# Side-chain substitutions in a nanobody designed against a flavodoxin-like protein

The starting design is a nanobody (VHH) modelled with its three complementarity-determining regions (CDRs) against helices and an adjoining loop of a flavodoxin-like domain-containing protein from Lacticaseibacillus nasuensis. All structures and binding effects described here are computed, not measured. Numbering is sequential along each chain.

Target sequence: MTKIKIVYASLTGTNQHVANYLKEKLSAVGASVTASEMSQTAAASLADVDIAIVTSYTNDNELPEEALAFYEELQDLELPRLRFAVCGTGDTAYPQFCTAVDLFESAFLGTGALPAARSVKLDATAGKVDLAVLDPLIARLTIVITTPR

Starting design: QVQLVESGGGLVQAGDSLRLSCAASGRTYNLPSSGWFRQALGKEREFVAVINWISGNTYYTDSVKGRFTISRDNAKNTVYLQMNSLKPEDTAVYYCARGKSVRVTELPDESRVDYWGQGTQVTVSS

The two are predicted to dock like this:
Amino acid sequence: MTKIKIVYASLTGTNQHVANYLKEKLSAVGASVTASEMSQTAAASLADVDIAIVTSYTNDNELPEEALAFYEELQDLELPRLRFAVCGTGDTAYPQFCTAVDLFESAFLGTGALPAARSVKLDATAGKVDLAVLDPLIARLTIVITTPR
Amino acid sequence: QVQLVESGGGLVQAGDSLRLSCAASGRTYNLPSSGWFRQALGKEREFVAVINWISGNTYYTDSVKGRFTISRDNAKNTVYLQMNSLKPEDTAVYYCARGKSVRVTELPDESRVDYWGQGTQVTVSS
């Protein structure tokens, strides 16, 4: 059974909602899925799972404060067997859209982990996100979950 | 291993410009901050400028604001320091630095630097 850990950083609940949505969809296709707040999660725990998913908002074109400890720990890990996916929310008023997604993608690549799906950047400018934007990511992860290893 | 190689130093007159380059080799995508430090003879090494490769955010020490510009070229894995309106007090060995810090205001602390270049001399005569 594929073990998936979703780690989220959420200010207004939007990224927590994304995490819960992903947990529901991926559990329905046979994965063992846990989700936890980034501020309460040791990045070393990702060594115990098959797939890690990070979803985070971007604050002022940077990582949110609550993501820094997890991000710094992640940068120092070797996770060559891990597959990952990154998504998160952003606001087009900033010079770069969804910088946190790009930073986490770079950090995961630095561990030797390989992407399981293309990163997804969710536009939250209007205060709502369209969860259907996650469908390609879910489809790619479903293939990984249901394909014999 | 990451290696950083500076170039572009030299002897110039006050008011002149120089462009320093720092080319990185090795696996650098987990090192989003690049910056420049300098050390004048008989003084401690001091922070000059930093850029984050992903966010594009920059930060400068006060004495160089408006005169120096840090920039990056992702294709060449190279960071630049454009130094305009040079003054004799800018005379120093300039060191390229690269680190894991994501906030540009953290790299000025040398303990946050993971890799240093060998340094390049800049001499500004009056």

In CDR1, Arg27, Tyr29 and Asn30 gather around target Gly110. In CDR2, Ile54 rests against target Asp102 and Leu103, while Ser55 and Asn57 hydrogen-bond to the loop carrying target Asn61. In CDR3, Lys100 and Arg103 pair with acidic target side chains, and Val102 makes hydrophobic contact. Every substitution is in the binder.

## CDR1 and the CDR3 arginine

In round 1, predicted binding for the proline 32 to threonine variant seems far weaker than for the starting design. Pro32 only grazes target Tyr71, Gln75 and Leu103, yet the variant cannot be placed reliably. The proline ring may matter more for shaping CDR1 than for contact.

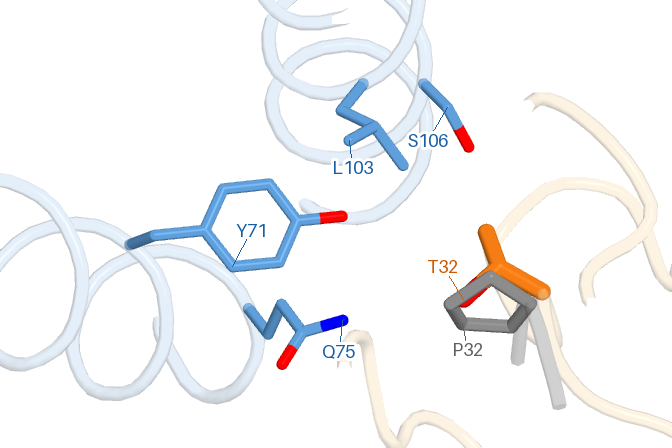
Proline 32 to threonine near target Tyr71, Gln75 and Leu103, with the old side chain gray, the new one orange and target residues blue. Here and below, any dashes link polar atoms that lie close in one sampled model; the description keeps to bonds found in a majority of the models.

Round 2, asparagine 30 to glutamine with arginine 103 to glycine, merits attention because it greatly impairs predicted binding. Asn30 hydrogen-bonds to the backbone of target Gln75, and Arg103 forms salt bridges with target Glu62 and Glu65. Glutamine lengthens the amide's reach and glycine removes the charge, so either could contribute.

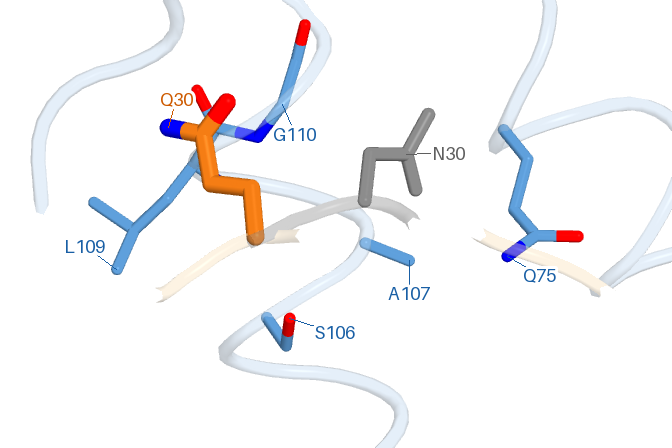
Asparagine 30 to glutamine near target Gln75 and Gly110.

In brief, round 3, arginine 103 to threonine alone, seems to hurt predicted binding. Besides its salt bridges, arginine hydrogen-bonds to the backbone of target Leu63 and lies against Leu68. Short, neutral threonine probably cannot span this acidic site.

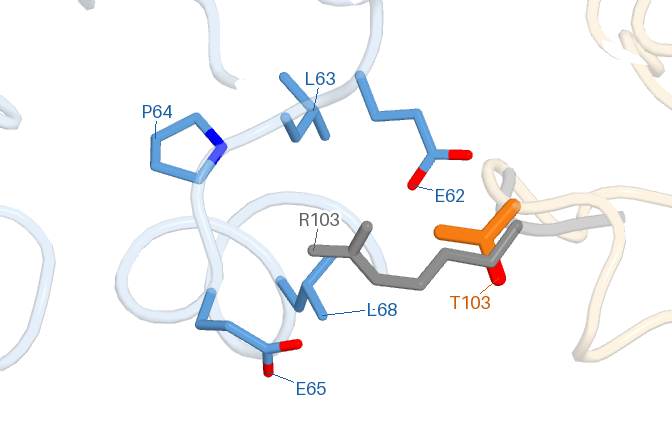
Arginine 103 to threonine near target Glu62, Leu63, Glu65 and Leu68.

With valine 102 to isoleucine and arginine 103 to lysine in round 4, computed affinity appears far below that of the best design so far. Val102 sits against target Leu63 and Tyr71, where isoleucine may be crowded. Lysine keeps the charge but lacks arginine's broad, hydrogen-bonding guanidinium group. The two effects cannot be separated.

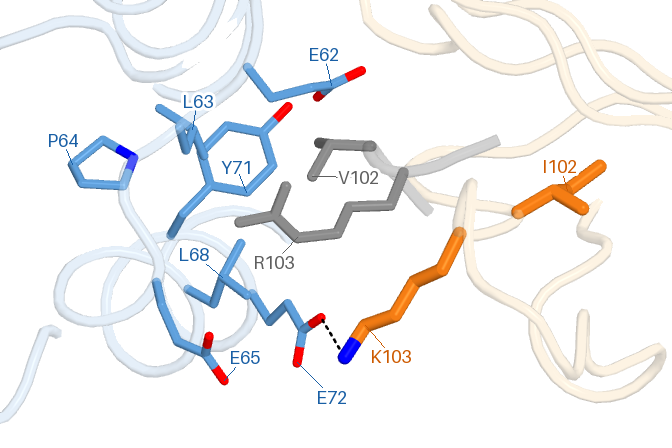
Valine 102 to isoleucine and arginine 103 to lysine near target Glu62, Leu63, Glu65 and Tyr71.

## Contacts around target Asn61, Asp76 and Leu109

Round 5, tyrosine 29 to phenylalanine with serine 55 to asparagine, is of interest because it leaves predicted binding about level. Phe29 keeps target Leu109, loses Gly110 and adds a backbone hydrogen bond to Ser106. Asn55 retains serine's backbone bond to target Asn61 and also reaches Gln96 and Thr99. The added contacts bring no evident benefit, and the pair is not kept.

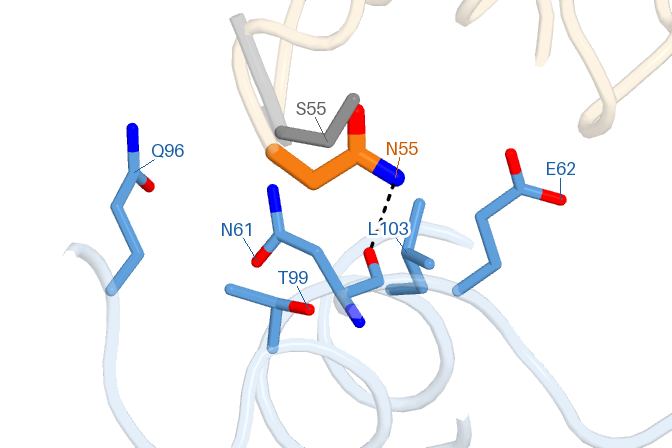
Serine 55 to asparagine near target Asn61, Gln96 and Thr99.

On a first reading, lysine 100 to asparagine in round 6 seems to hurt modelled binding severely. Lys100 lies along target Gln75 and forms a salt bridge with Asp76. Asparagine, shorter and uncharged, probably sacrifices both the packing and the ion pair.

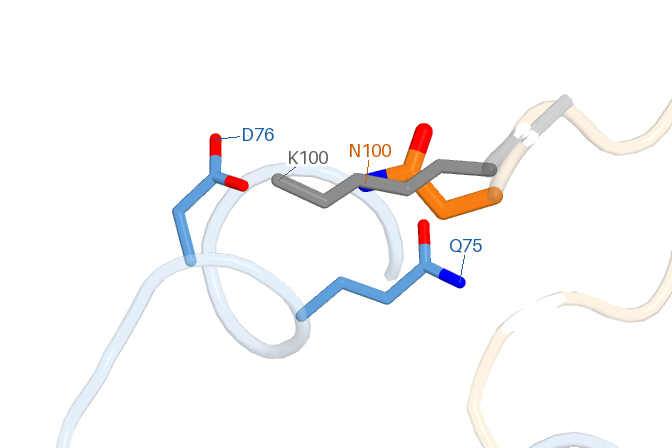
Lysine 100 to asparagine near target Gln75 and Asp76.

For tyrosine 29 to methionine with serine 55 to tyrosine, in round 7, expected affinity is far lower than for the best design so far. Methionine removes the ring resting on target Leu109 and Gly110, while tyrosine adds bulk beside Asn61. No dependable complex emerges to show which matters more.

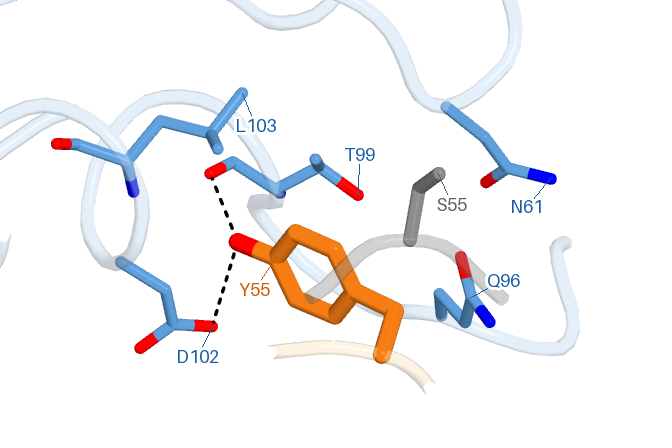
Serine 55 to tyrosine near target Asn61, Gln96 and Thr99.

## The acidic patch and its neighbours

Round 8, serine 55 to glycine with arginine 103 to lysine, deserves a look because it sharply weakens predicted binding. Glycine may loosen the backbone that bonds to target Asn61, and lysine may bridge target Glu62 and Glu65 less well than arginine.

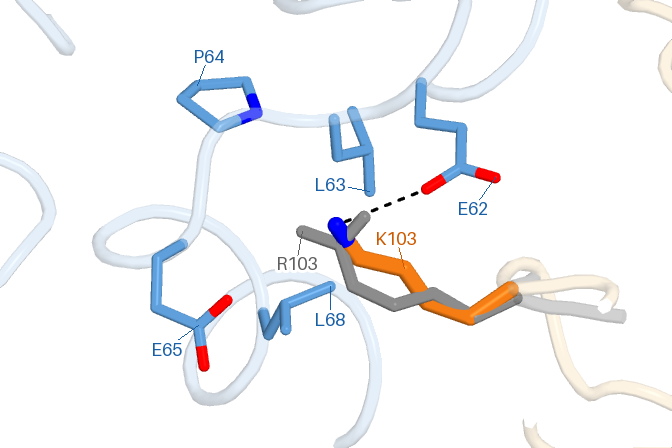
Arginine 103 to lysine near target Glu62, Leu63 and Glu65.

In short, round 9, asparagine 30 to methionine with arginine 103 to lysine, seems very damaging to computed binding. Methionine's side chain cannot replace the hydrogen bond to the backbone of target Gln75, although the altered charged group at binder position 103 could equally be responsible.

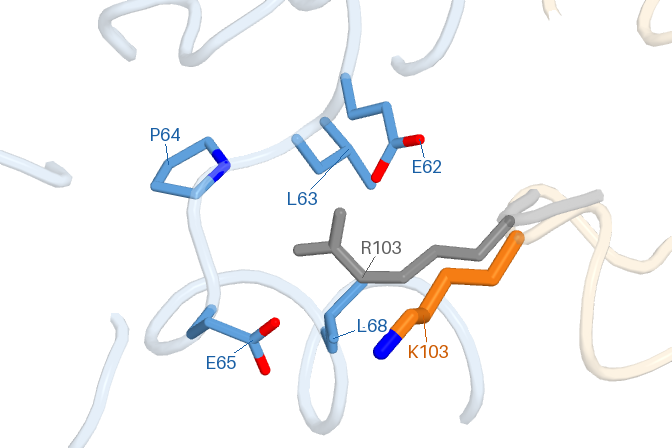
Arginine 103 to lysine beside target Glu62, Glu65 and Leu68.

In round 10, the isoleucine 54 to aspartate variant has lower predicted affinity than the best design so far. Ile54 covers target Asp102 and Leu103. A carboxylate there would probably repel the first and offer little nonpolar surface to the second.

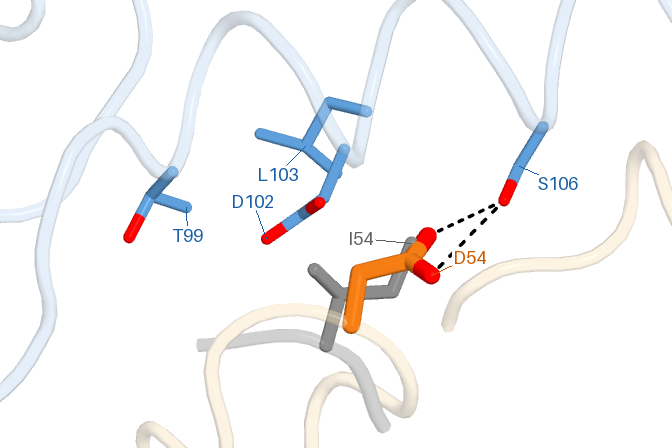
Isoleucine 54 to aspartate near target Asp102 and Leu103.

Round 11, serine 55 to glycine alone, is informative because it impairs predicted binding. Ser55 bonds to target Asn61 through its backbone, which glycine also has, so added flexibility is a plausible cause. The loss is smaller than in round 8, suggesting that Lys103 carries its own cost there.

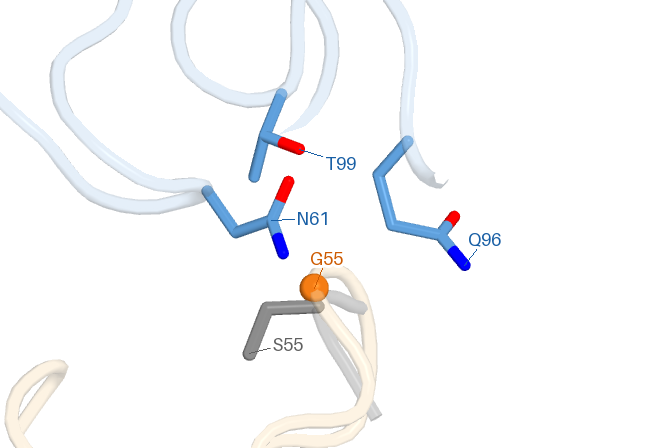
Serine 55 to glycine near target Asn61, Gln96 and Thr99.

At a glance, round 12, valine 102 to threonine with arginine 103 to lysine, seems to hurt modelled binding greatly. Threonine puts a hydroxyl where valine meets target Leu63 and Tyr71, which may be unfavorable. However, every variant containing Lys103 fares similarly, so threonine's share is unknown.

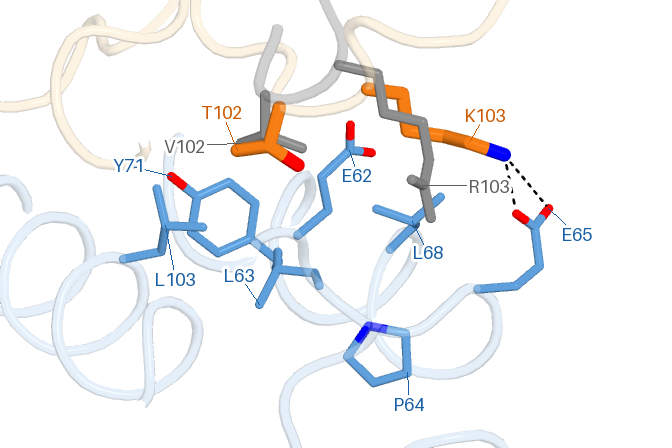
Valine 102 to threonine and arginine 103 to lysine near target Glu62, Leu63, Glu65 and Tyr71.

## The helix carrying target Leu103 and the surrounding binder loops

With tyrosine 29 to phenylalanine and glutamate 106 to lysine in round 13, predicted binding seems far weaker than for the best design so far, still the starting sequence. Binder Glu106 lies near target Glu72, so reversing its charge might have relieved repulsion, and the contacts do not explain the loss. Phe29 is tolerated in round 5, which casts suspicion on Lys106 without isolating it.

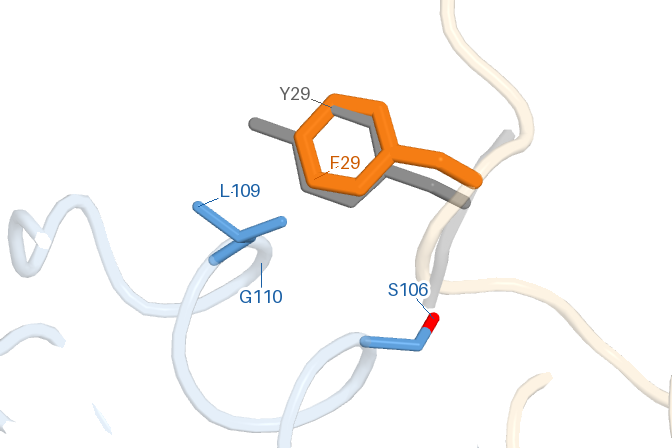
Tyrosine 29 to phenylalanine near target Ser106, Leu109 and Gly110.

Round 14, serine 33 to threonine, merits attention because it improves predicted binding. Neither residue touches the target consistently, so any effect is presumably indirect, perhaps through the branched side chain steadying CDR1. Thr33 is carried forward.

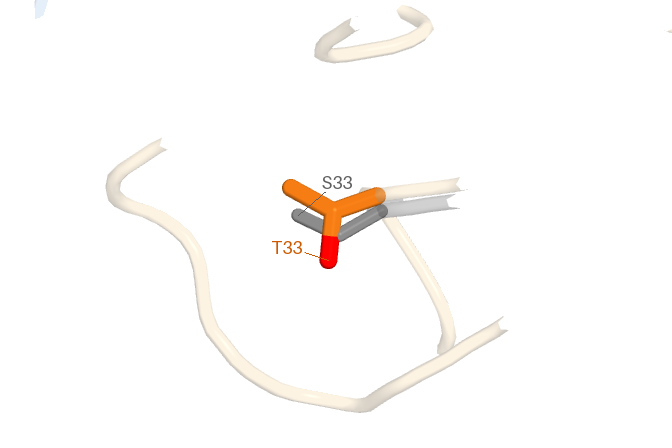
Serine 33 to threonine, with no target residue close enough to draw.

In brief, round 15, isoleucine 54 to proline, seems to hurt computed binding severely relative to the Thr33 design. Proline probably gives up packing against target Asp102 and Leu103, and its constrained backbone may distort CDR2. Isoleucine stays.

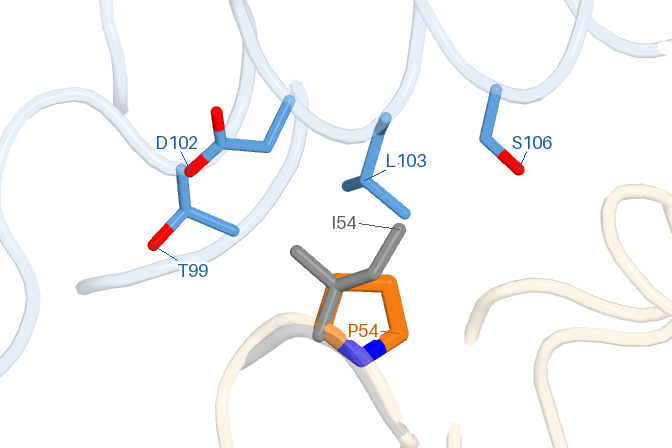
Isoleucine 54 to proline, laid onto the earlier design's pose, near target Asp102 and Leu103.

In round 16, the proline 108 to alanine variant has higher predicted affinity than the best design so far. Neither side chain makes lasting contact with the target. Removing the ring may let CDR3 settle more favorably, though the contacts cannot confirm this. Ala108 is kept alongside Thr33.

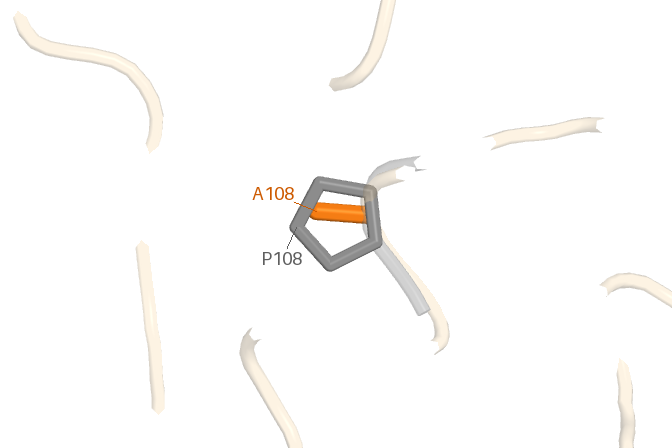
Proline 108 to alanine, with no target residue near enough to show.

Round 17, isoleucine 54 to phenylalanine with aspartate 109 to lysine, is of interest because it strengthens predicted binding over the best design so far. Phe54 keeps target Asp102 and Leu103 and extends to Ser106, while binder position 109 has no persistent contact before or after. Elsewhere, Ser55 settles against target Asn61, Val102 leaves target Tyr71, and Glu106 no longer sits near target Glu72. The broader ring plausibly covers the helix better, but neither substitution can be credited alone. Both are kept.

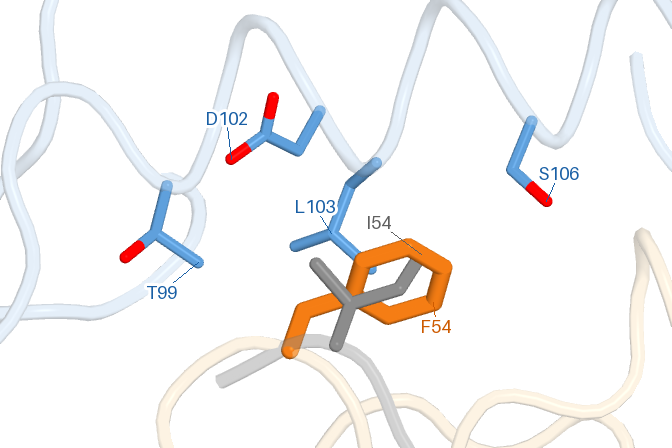
Isoleucine 54 to phenylalanine near target Asp102, Leu103 and Ser106.

## The whole interface

The best design overall carries Thr33, Phe54, Ala108 and Lys109. It is predicted to bind far better than the starting design, and its interface is modelled with confidence.

Final design: QVQLVESGGGLVQAGDSLRLSCAASGRTYNLPTSGWFRQALGKEREFVAVINWFSGNTYYTDSVKGRFTISRDNAKNTVYLQMNSLKPEDTAVYYCARGKSVRVTELAKESRVDYWGQGTQVTVSS

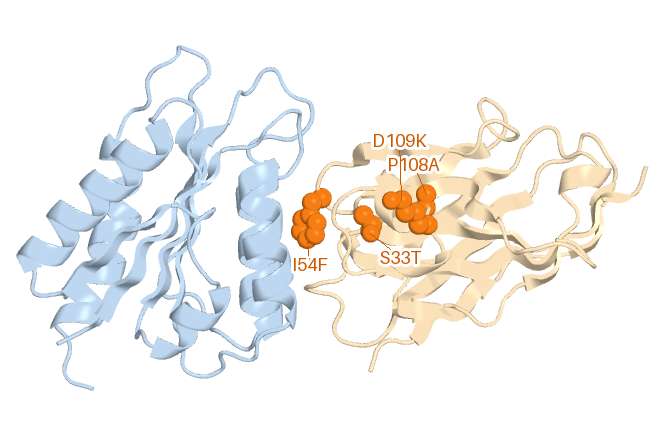
The final complex, with the target pale blue, the binder pale orange and side chains that differ from the start as orange spheres.

The predictions favor long, positive side chains facing the target's acidic residues: Arg103 against Glu62 and Glu65, and Lys100 against Asp76. They favor hydrophobic cover for the neighbouring helix, with Phe54 and Val102 on target Leu103 and an aromatic residue 29 on target Leu109. Small polar residues complete the interface, with Asn30 bonding to target Gln75, and Ser55 and Asn57 to target Asn61. Binder positions outside direct contact, such as 33 and 108, also repay modest changes.

The predictions disfavor short, neutral residues at binder positions 100 and 103, aspartate or proline at 54, glycine at 55 and threonine in place of Pro32. Lysine at 103, tested only in pairs, also appears best avoided, which suggests that this acidic site needs arginine's shape as well as its charge.